# Substitutions in a minibinder against a putative quinol monooxygenase

The target is a putative quinol monooxygenase from *Simiduia*.

Target sequence: MSATRINRFVAKAGQADALKLFLTELIPYITASPGCESCELLQQESQKTEFFIVEKWHDKAAHQASVAGFPKDKIQSAMALLAEAPQGNYYQRC

Starting binder: MSKEEKIEEAYQELLQAFSEAQSFVDSLKSKEKKSKKEFRKLLRKYKKALDEIEDDLDEMQAMFLKAFEEFAIKEYAKYAGTSPEEFKNQ

Folding the sequences together gives this model.
């Protein structure tokens, strides 16, 4: 069953541009992941520290495999930029 | 207390422990001396809170919060002029 993943990221004060760069560089990894159908990075218009990544996957397992394979060194880089843990959920197309 | 209320309470405790540990790690950029004993206490509190709720977390949250412990140790080791391995063995 196809799955939409919407993930929210919040930068620390003063780190919005750095987080934007990091998330922009994450897009090729997600897009190249087996089962990824599309991936779009969004920044909130007024709250510049707030970002979303909207992903379309062939199924939930494809997304889970992409997460499990994400480079640990890149996760470490993100720790310095994020004000909070990423928030994400699965959604179904209506 | 319902299962959902127990999970929410444990999650809020985890967020508080995370906030304290993150604040400590952020403070390592200052020139002030930072206590290894205090850091170890914060990490033990964090790990205990995480272990209690890990199975109920979203997979991205779990990945981030599990990776945070290693990140915090690396940052403290860098501040203290040691290695993460030496810190873990003390």
């Amino acid at each position: 069953m196809s799955a939409t993943r919407i993930n929210r990221f919040v930068a620390k004060a003063g780190q919005a541009d750095a987080l934007k760069l990091f998330l922009t560089e994450l897009i090729p990894y997600i897009t190249a992941s087996p089962g990824c159908e599309s991936c779009e990075l969004l920044q909130q218009e007024s709250q510049k520290t707030e970002f979303f990544i909207v992903e379309k996957w062939h199924d939930k397992a494809a997304h889970q495999a992409s997460v499990a394979g994400f480079p640990k060194d890149k996760i470490q880089s993100a720790m310095a930029l994020l004000a909070e843990a990423p928030q994400g959920n699965y959604y179904q197309r209506c | 207390m319902s299962k959902e209320e127990k999970i929410e309470e444990a999650y809020q405790e985890l967020l508080q422990a995370f906030s304290e540990a993150q604040s400590f790690v952020d403070s390592l950029k200052s020139k002030e001396k930072k206590s290894k004993k205090e850091f170890r206490k914060l990490l033990r509190k964090y790990k205990k809170a995480l272990d209690e709720i890990e199975d109920d977390l979203d997979e991205m949250q779990a990945m981030f919060l599990k990776a945070f412990e290693e990140f915090a140790i690396k940052e403290y080791a860098k501040y203290a002029g040691t290695s993460p391995e030496e810190f873990k063995n003390q």

Every structure and effect on binding described here is a computational prediction, not a measurement.

## D58R/F64L/E70Q/F71W

D58R/F64L/E70Q/F71W is predicted to destabilize the starting complex severely. No reliable binding mode emerges, leaving only the old contacts to go on. Binder D58 forms a salt bridge with target R5, so arginine probably turns attraction into repulsion. Leucine may also cover less of target M79, L82, A85 and P86 than F64 does.

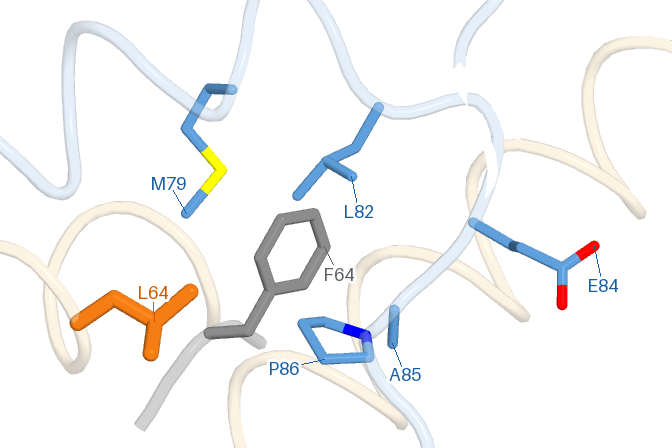
F64L overlaid on the starting pose, with the old side chain gray, the new one orange, and target M79, L82, E84, A85 and P86 blue. These views use one predicted model apiece and draw its polar contacts as dashes; a bond that most other predictions lack is treated as absent in the text.

## D58E/E70R

D58E/E70R, also made on the starting binder, is expected to hurt badly. Its placement is uncertain. Glutamate keeps the charge of D58, but may be too long to pair well with target R5. Alternatively, the charge reversal at binder position 70, which only grazes target Q76, could be responsible.

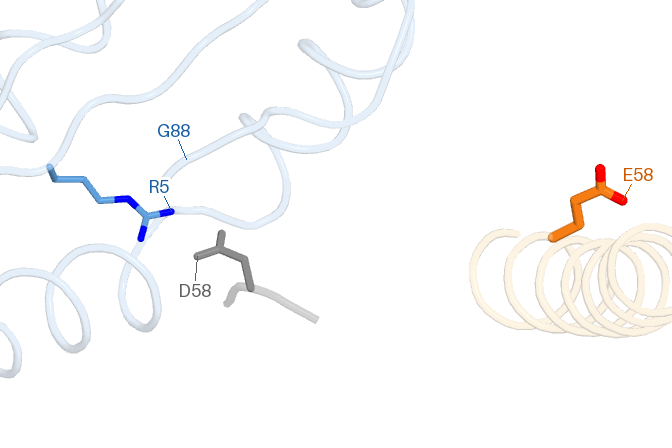
D58E overlaid on the starting pose, near target R5 and G88.

## F64Y/F71G

A large destabilization is predicted for F64Y/F71G, with no dependable pose. Glycine removes the ring resting on target Q76 and M79 and tends to weaken helices, while tyrosine brings a hydroxyl to a mostly nonpolar patch. Either could be costly.

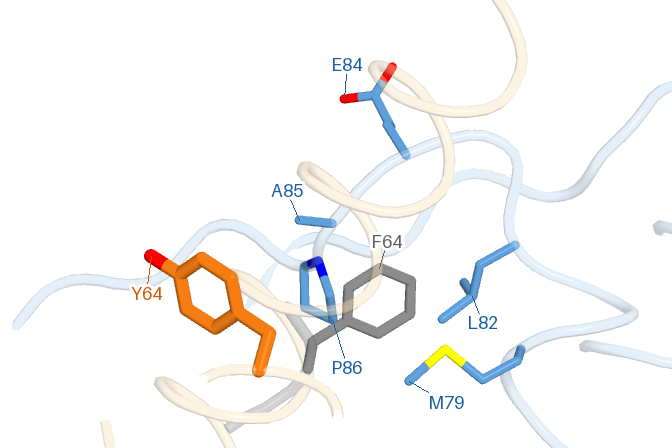
F64Y overlaid on the starting pose, beside target M79, L82, A85 and P86.

## Q22D/F71Y

Q22D/F71Y is predicted to stabilize the complex and becomes the parent, the design on which further substitutions are made. Binder position 22 trades a hydrogen bond to the backbone of target L82 for a salt bridge with target K12. Y71 keeps an aromatic ring on target M79, though it no longer packs against Q76. The new charge pair may explain the gain, but neither substitution is tested alone.

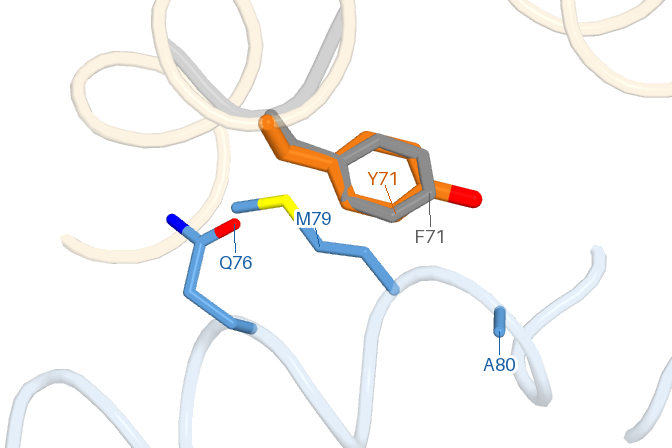
F71Y with target Q76, M79 and A80.

## F18E/D22T/F64Y/L65T

Relative to the new parent, F18E/D22T/F64Y/L65T is expected to hurt greatly, and the binder cannot be placed reliably. T22 lacks the charge to pair with target K12, and E18 puts an acid near target E84. Y64 and T65 both add polarity around target A85, where nonpolar packing is probably preferred.

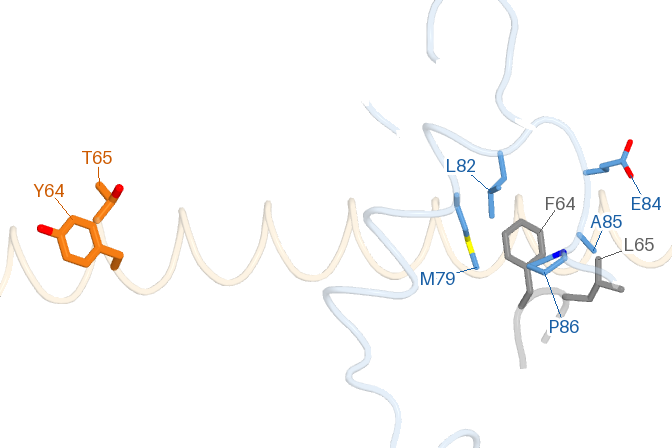
F64Y/L65T overlaid on the parent pose, near target M79, L82, A85 and P86.

## L42A/M60Q

L42A/M60Q is predicted to destabilize the complex, so the parent stays. Binder position 42 makes no persistent target contact. M60 lies against target N7 and F9, whereas Q60 hydrogen-bonds to target R5, N7 and H63 and touches V67.

The binder also shifts. Its E59 loses target Y90, and its F64 leaves target L82 while gaining F9 and I75. The new hydrogen bonds apparently do not make up for this rearrangement.

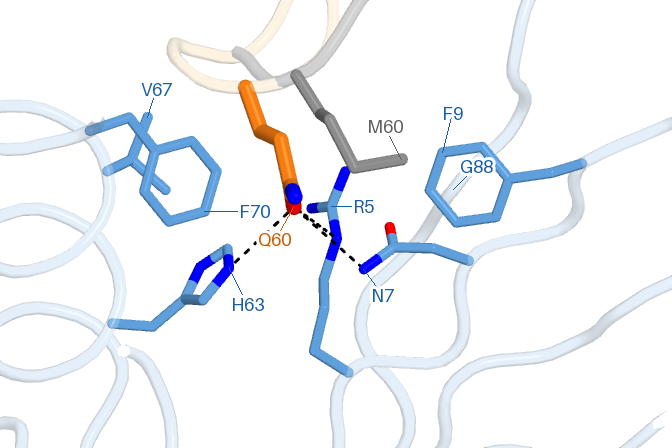
M60Q among target R5, N7, F9, H63 and V67.

## D22Q/L42A/M60Q/L65F

D22Q/L42A/M60Q/L65F is expected to help, and all four substitutions carry forward. Binder Q22 regains the backbone of target L82, Q60 hydrogen-bonds to target R5 and H63, and F65 sets a larger side chain on target A85. Binder F18 now packs against target E84 and A85, while E59 moves from target Y90 to Q64.

Since L42A/M60Q alone is unfavorable, the turnaround comes from D22Q, L65F or both. Fuller packing around target A85 is one plausible reason.

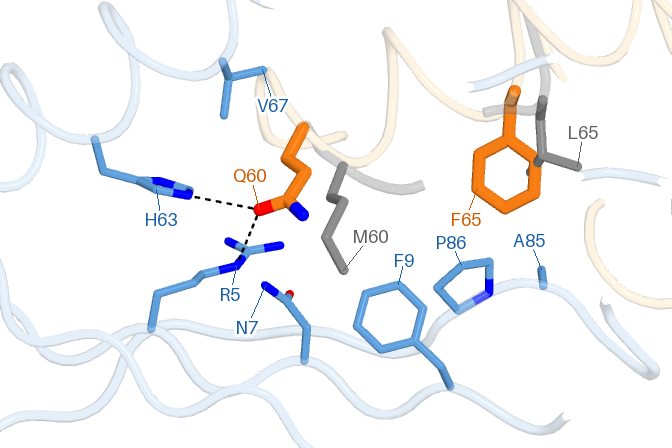
M60Q/L65F with target R5, H63, V67, A85 and P86.

## F18L/A67R/F68V/E70L

F18L/A67R/F68V/E70L is predicted to destabilize the complex sharply, leaving no trustworthy pose. It removes the aromatic rings of F18, on target E84 and A85, and F68, on target M79. R67 also brings a long, positive side chain near target K72, which may repel it.

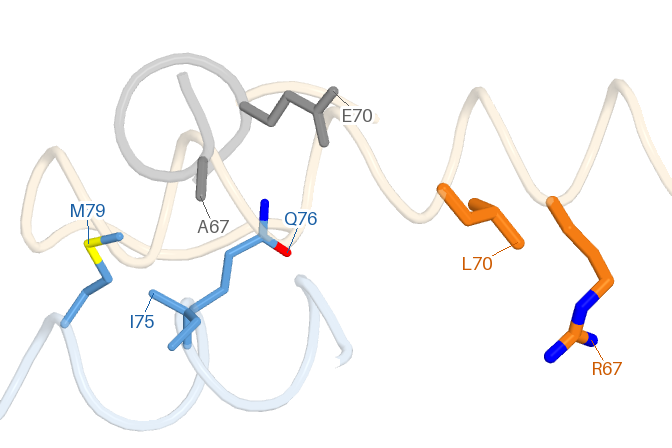
A67R/E70L overlaid on the parent pose, beside target I75, Q76 and M79.

## M63V/A67Q

M63V/A67Q leaves predicted stability about the same and is not kept. V63 retains target V67 but exchanges I75 for K72. Binder Q67 reaches target K72 and I75 and hydrogen-bonds to Q76, perhaps covering what the shorter valine gives up.

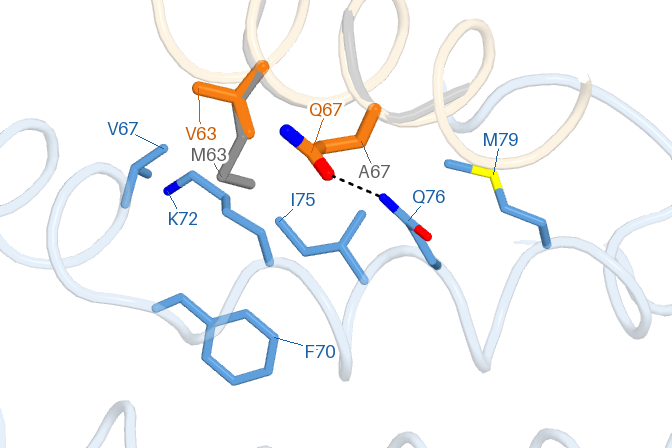
M63V/A67Q with target V67, K72, I75 and Q76.

## K3E/Q22K

K3E/Q22K is expected to make little difference, and the parent stands. Binder position 3 has no lasting target contact. K22 preserves the hydrogen bond to the backbone of target L82 and adds one to that of M79, while binder K74 loses its bond to target Q76. Lysine and glutamine can both donate to backbone carbonyls, which may explain the tie.

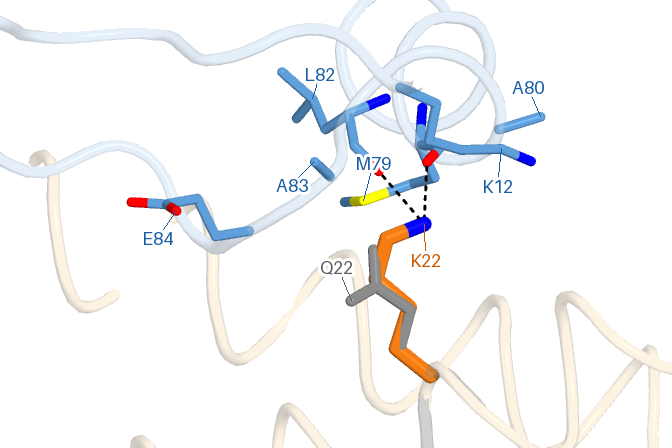
Q22K near target K12, M79, L82 and A83.

## F64L/A67V

The prediction for F64L/A67V is essentially neutral, so neither substitution is retained. L64 keeps only target P86 from the phenylalanine's patch, but binder V67 packs against target K72, I75, Q76 and M79. Loss and gain may cancel. In this background, at least, position 64 need not be aromatic.

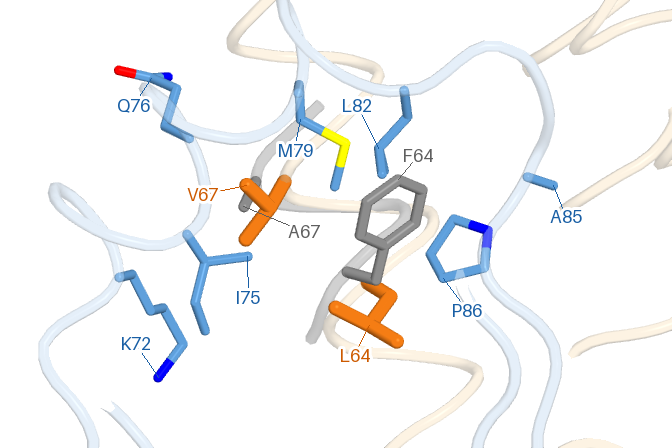
F64L/A67V with target K72, I75, Q76, M79 and P86.

## A21L/Y71W

A21L/Y71W is predicted to stabilize the complex and becomes the parent. W71 keeps target Q76 and M79 and extends to A80, suggesting that the broader ring covers this helix better. L21 has no consistent target contact, though it could act within the binder. Tryptophan at 71 is thus unlikely to explain the first design's loss by itself.

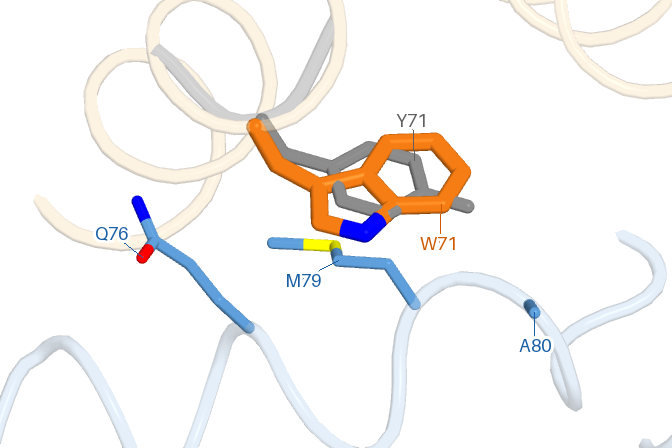
Y71W against target Q76, M79 and A80.

## Q22W/W71S

Q22W/W71S is expected to hurt severely, and no convincing pose remains. Serine cannot span target Q76, M79 and A80 as tryptophan does. W22 replaces a slim hydrogen-bond donor with a bulky ring that may crowd the target loop at L82.

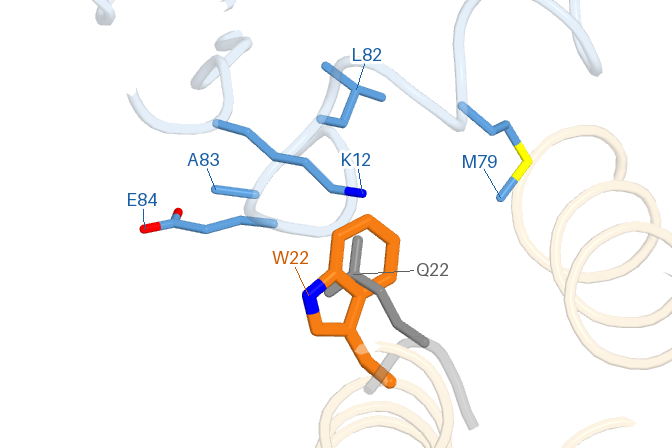
Q22W overlaid on the parent pose, near target K12, L82, A83 and E84.

## A67T/E70D

No appreciable change is predicted for A67T/E70D, which is set aside. T67 keeps the backbone hydrogen bond to target Q76 and packs against I75, Q76 and M79. The shorter D70 still bonds to target Q76 but loses the salt bridge with K72, possibly offsetting that packing.

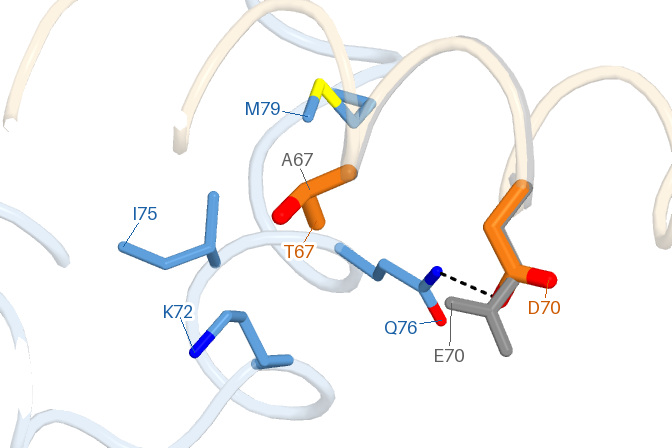
A67T/E70D with target K72, I75, Q76 and M79.

## E59W/F64L/F68E/K74P

E59W/F64L/F68E/K74P is predicted to destabilize the complex greatly, with the binding mode unresolved. Proline removes the lysine that bonds to target Q76 and probably disrupts the binder's third helix. E68 puts a charge by target M79, and W59 adds bulk by target Q64. F64L, tolerated alongside A67V, is a less obvious suspect.

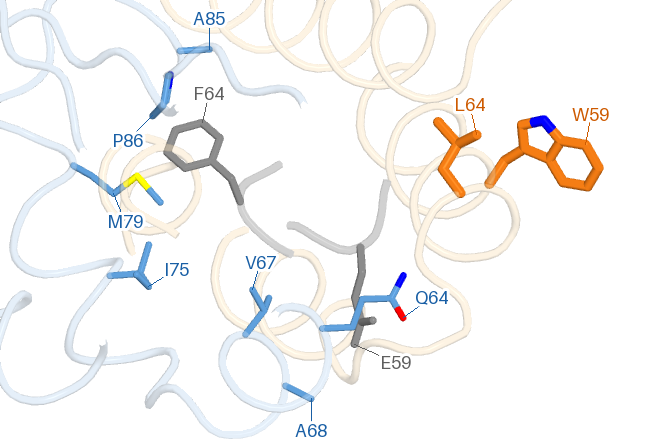
E59W/F64L overlaid on the parent pose, near target Q64, V67, M79 and P86.

## F18Y/D26E/F68D/E70Q

F18Y/D26E/F68D/E70Q is expected to hurt and is not adopted. Y18 adds a hydrogen bond to the backbone of target E84, and E26 keeps the salt bridge with target K12. However, D68 places a carboxylate against nonpolar target M79, and Q70 loses the salt bridge with target K72. Binder Q22 and A67 also lose their hydrogen bonds. These costs probably outweigh the gain.

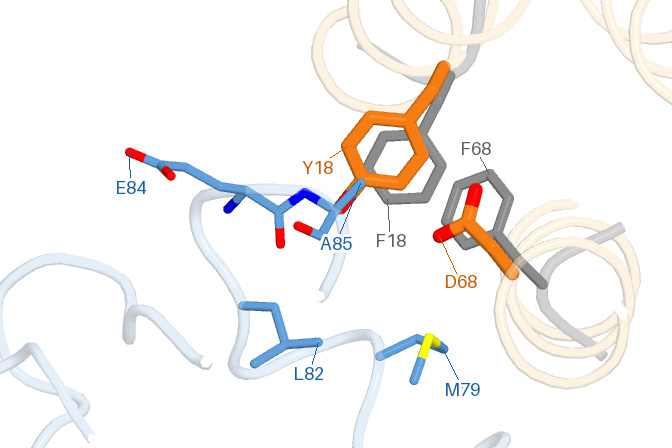
F18Y/F68D with target M79, L82, E84 and A85.

## The best design

The best design is the A21L/Y71W variant, which differs from the start by A21L/L42A/M60Q/L65F/F71W. It is predicted to form a far more stable complex than the starting binder, with a confidently modelled interface.

Final binder: MSKEEKIEEAYQELLQAFSELQSFVDSLKSKEKKSKKEFRKALRKYKKALDEIEDDLDEQQAMFFKAFEEWAIKEYAKYAGTSPEEFKNQ

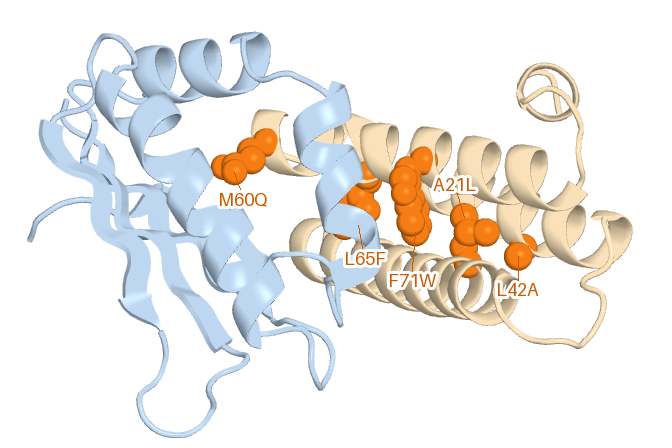
The final complex, with the target pale blue, the binder pale orange, and side chains that differ from the start as orange spheres.

## What this target wants

The predictions favor large hydrophobic side chains along the target stretch from Q76 to P86. Binder W71 and F68 cover target M79, F64 spans target M79, L82, A85 and P86, and F18 and F65 meet target A85.

Around that core, they favor complementary polar groups. Binder D26, D58 and E70 pair with target K12, R5 and K72, respectively. Hydrogen bonds join binder Y11 to target Q87, Q22 to the target L82 backbone, and K74 to target Q76. Binder Q60 bonds to target R5 and H63, though it enters an improved design only alongside D22Q/L65F. There is some latitude at binder position 22 (glutamine, aspartate or lysine) and position 67 (alanine, valine, threonine or glutamine).

The predictions disfavor designs with a tiny residue at binder position 71, an acid or valine at 68, tyrosine at 64, a replacement for D58, arginine at 67 or 70, or proline in the third helix. Each of these appears only with other substitutions, so their individual costs remain inferences.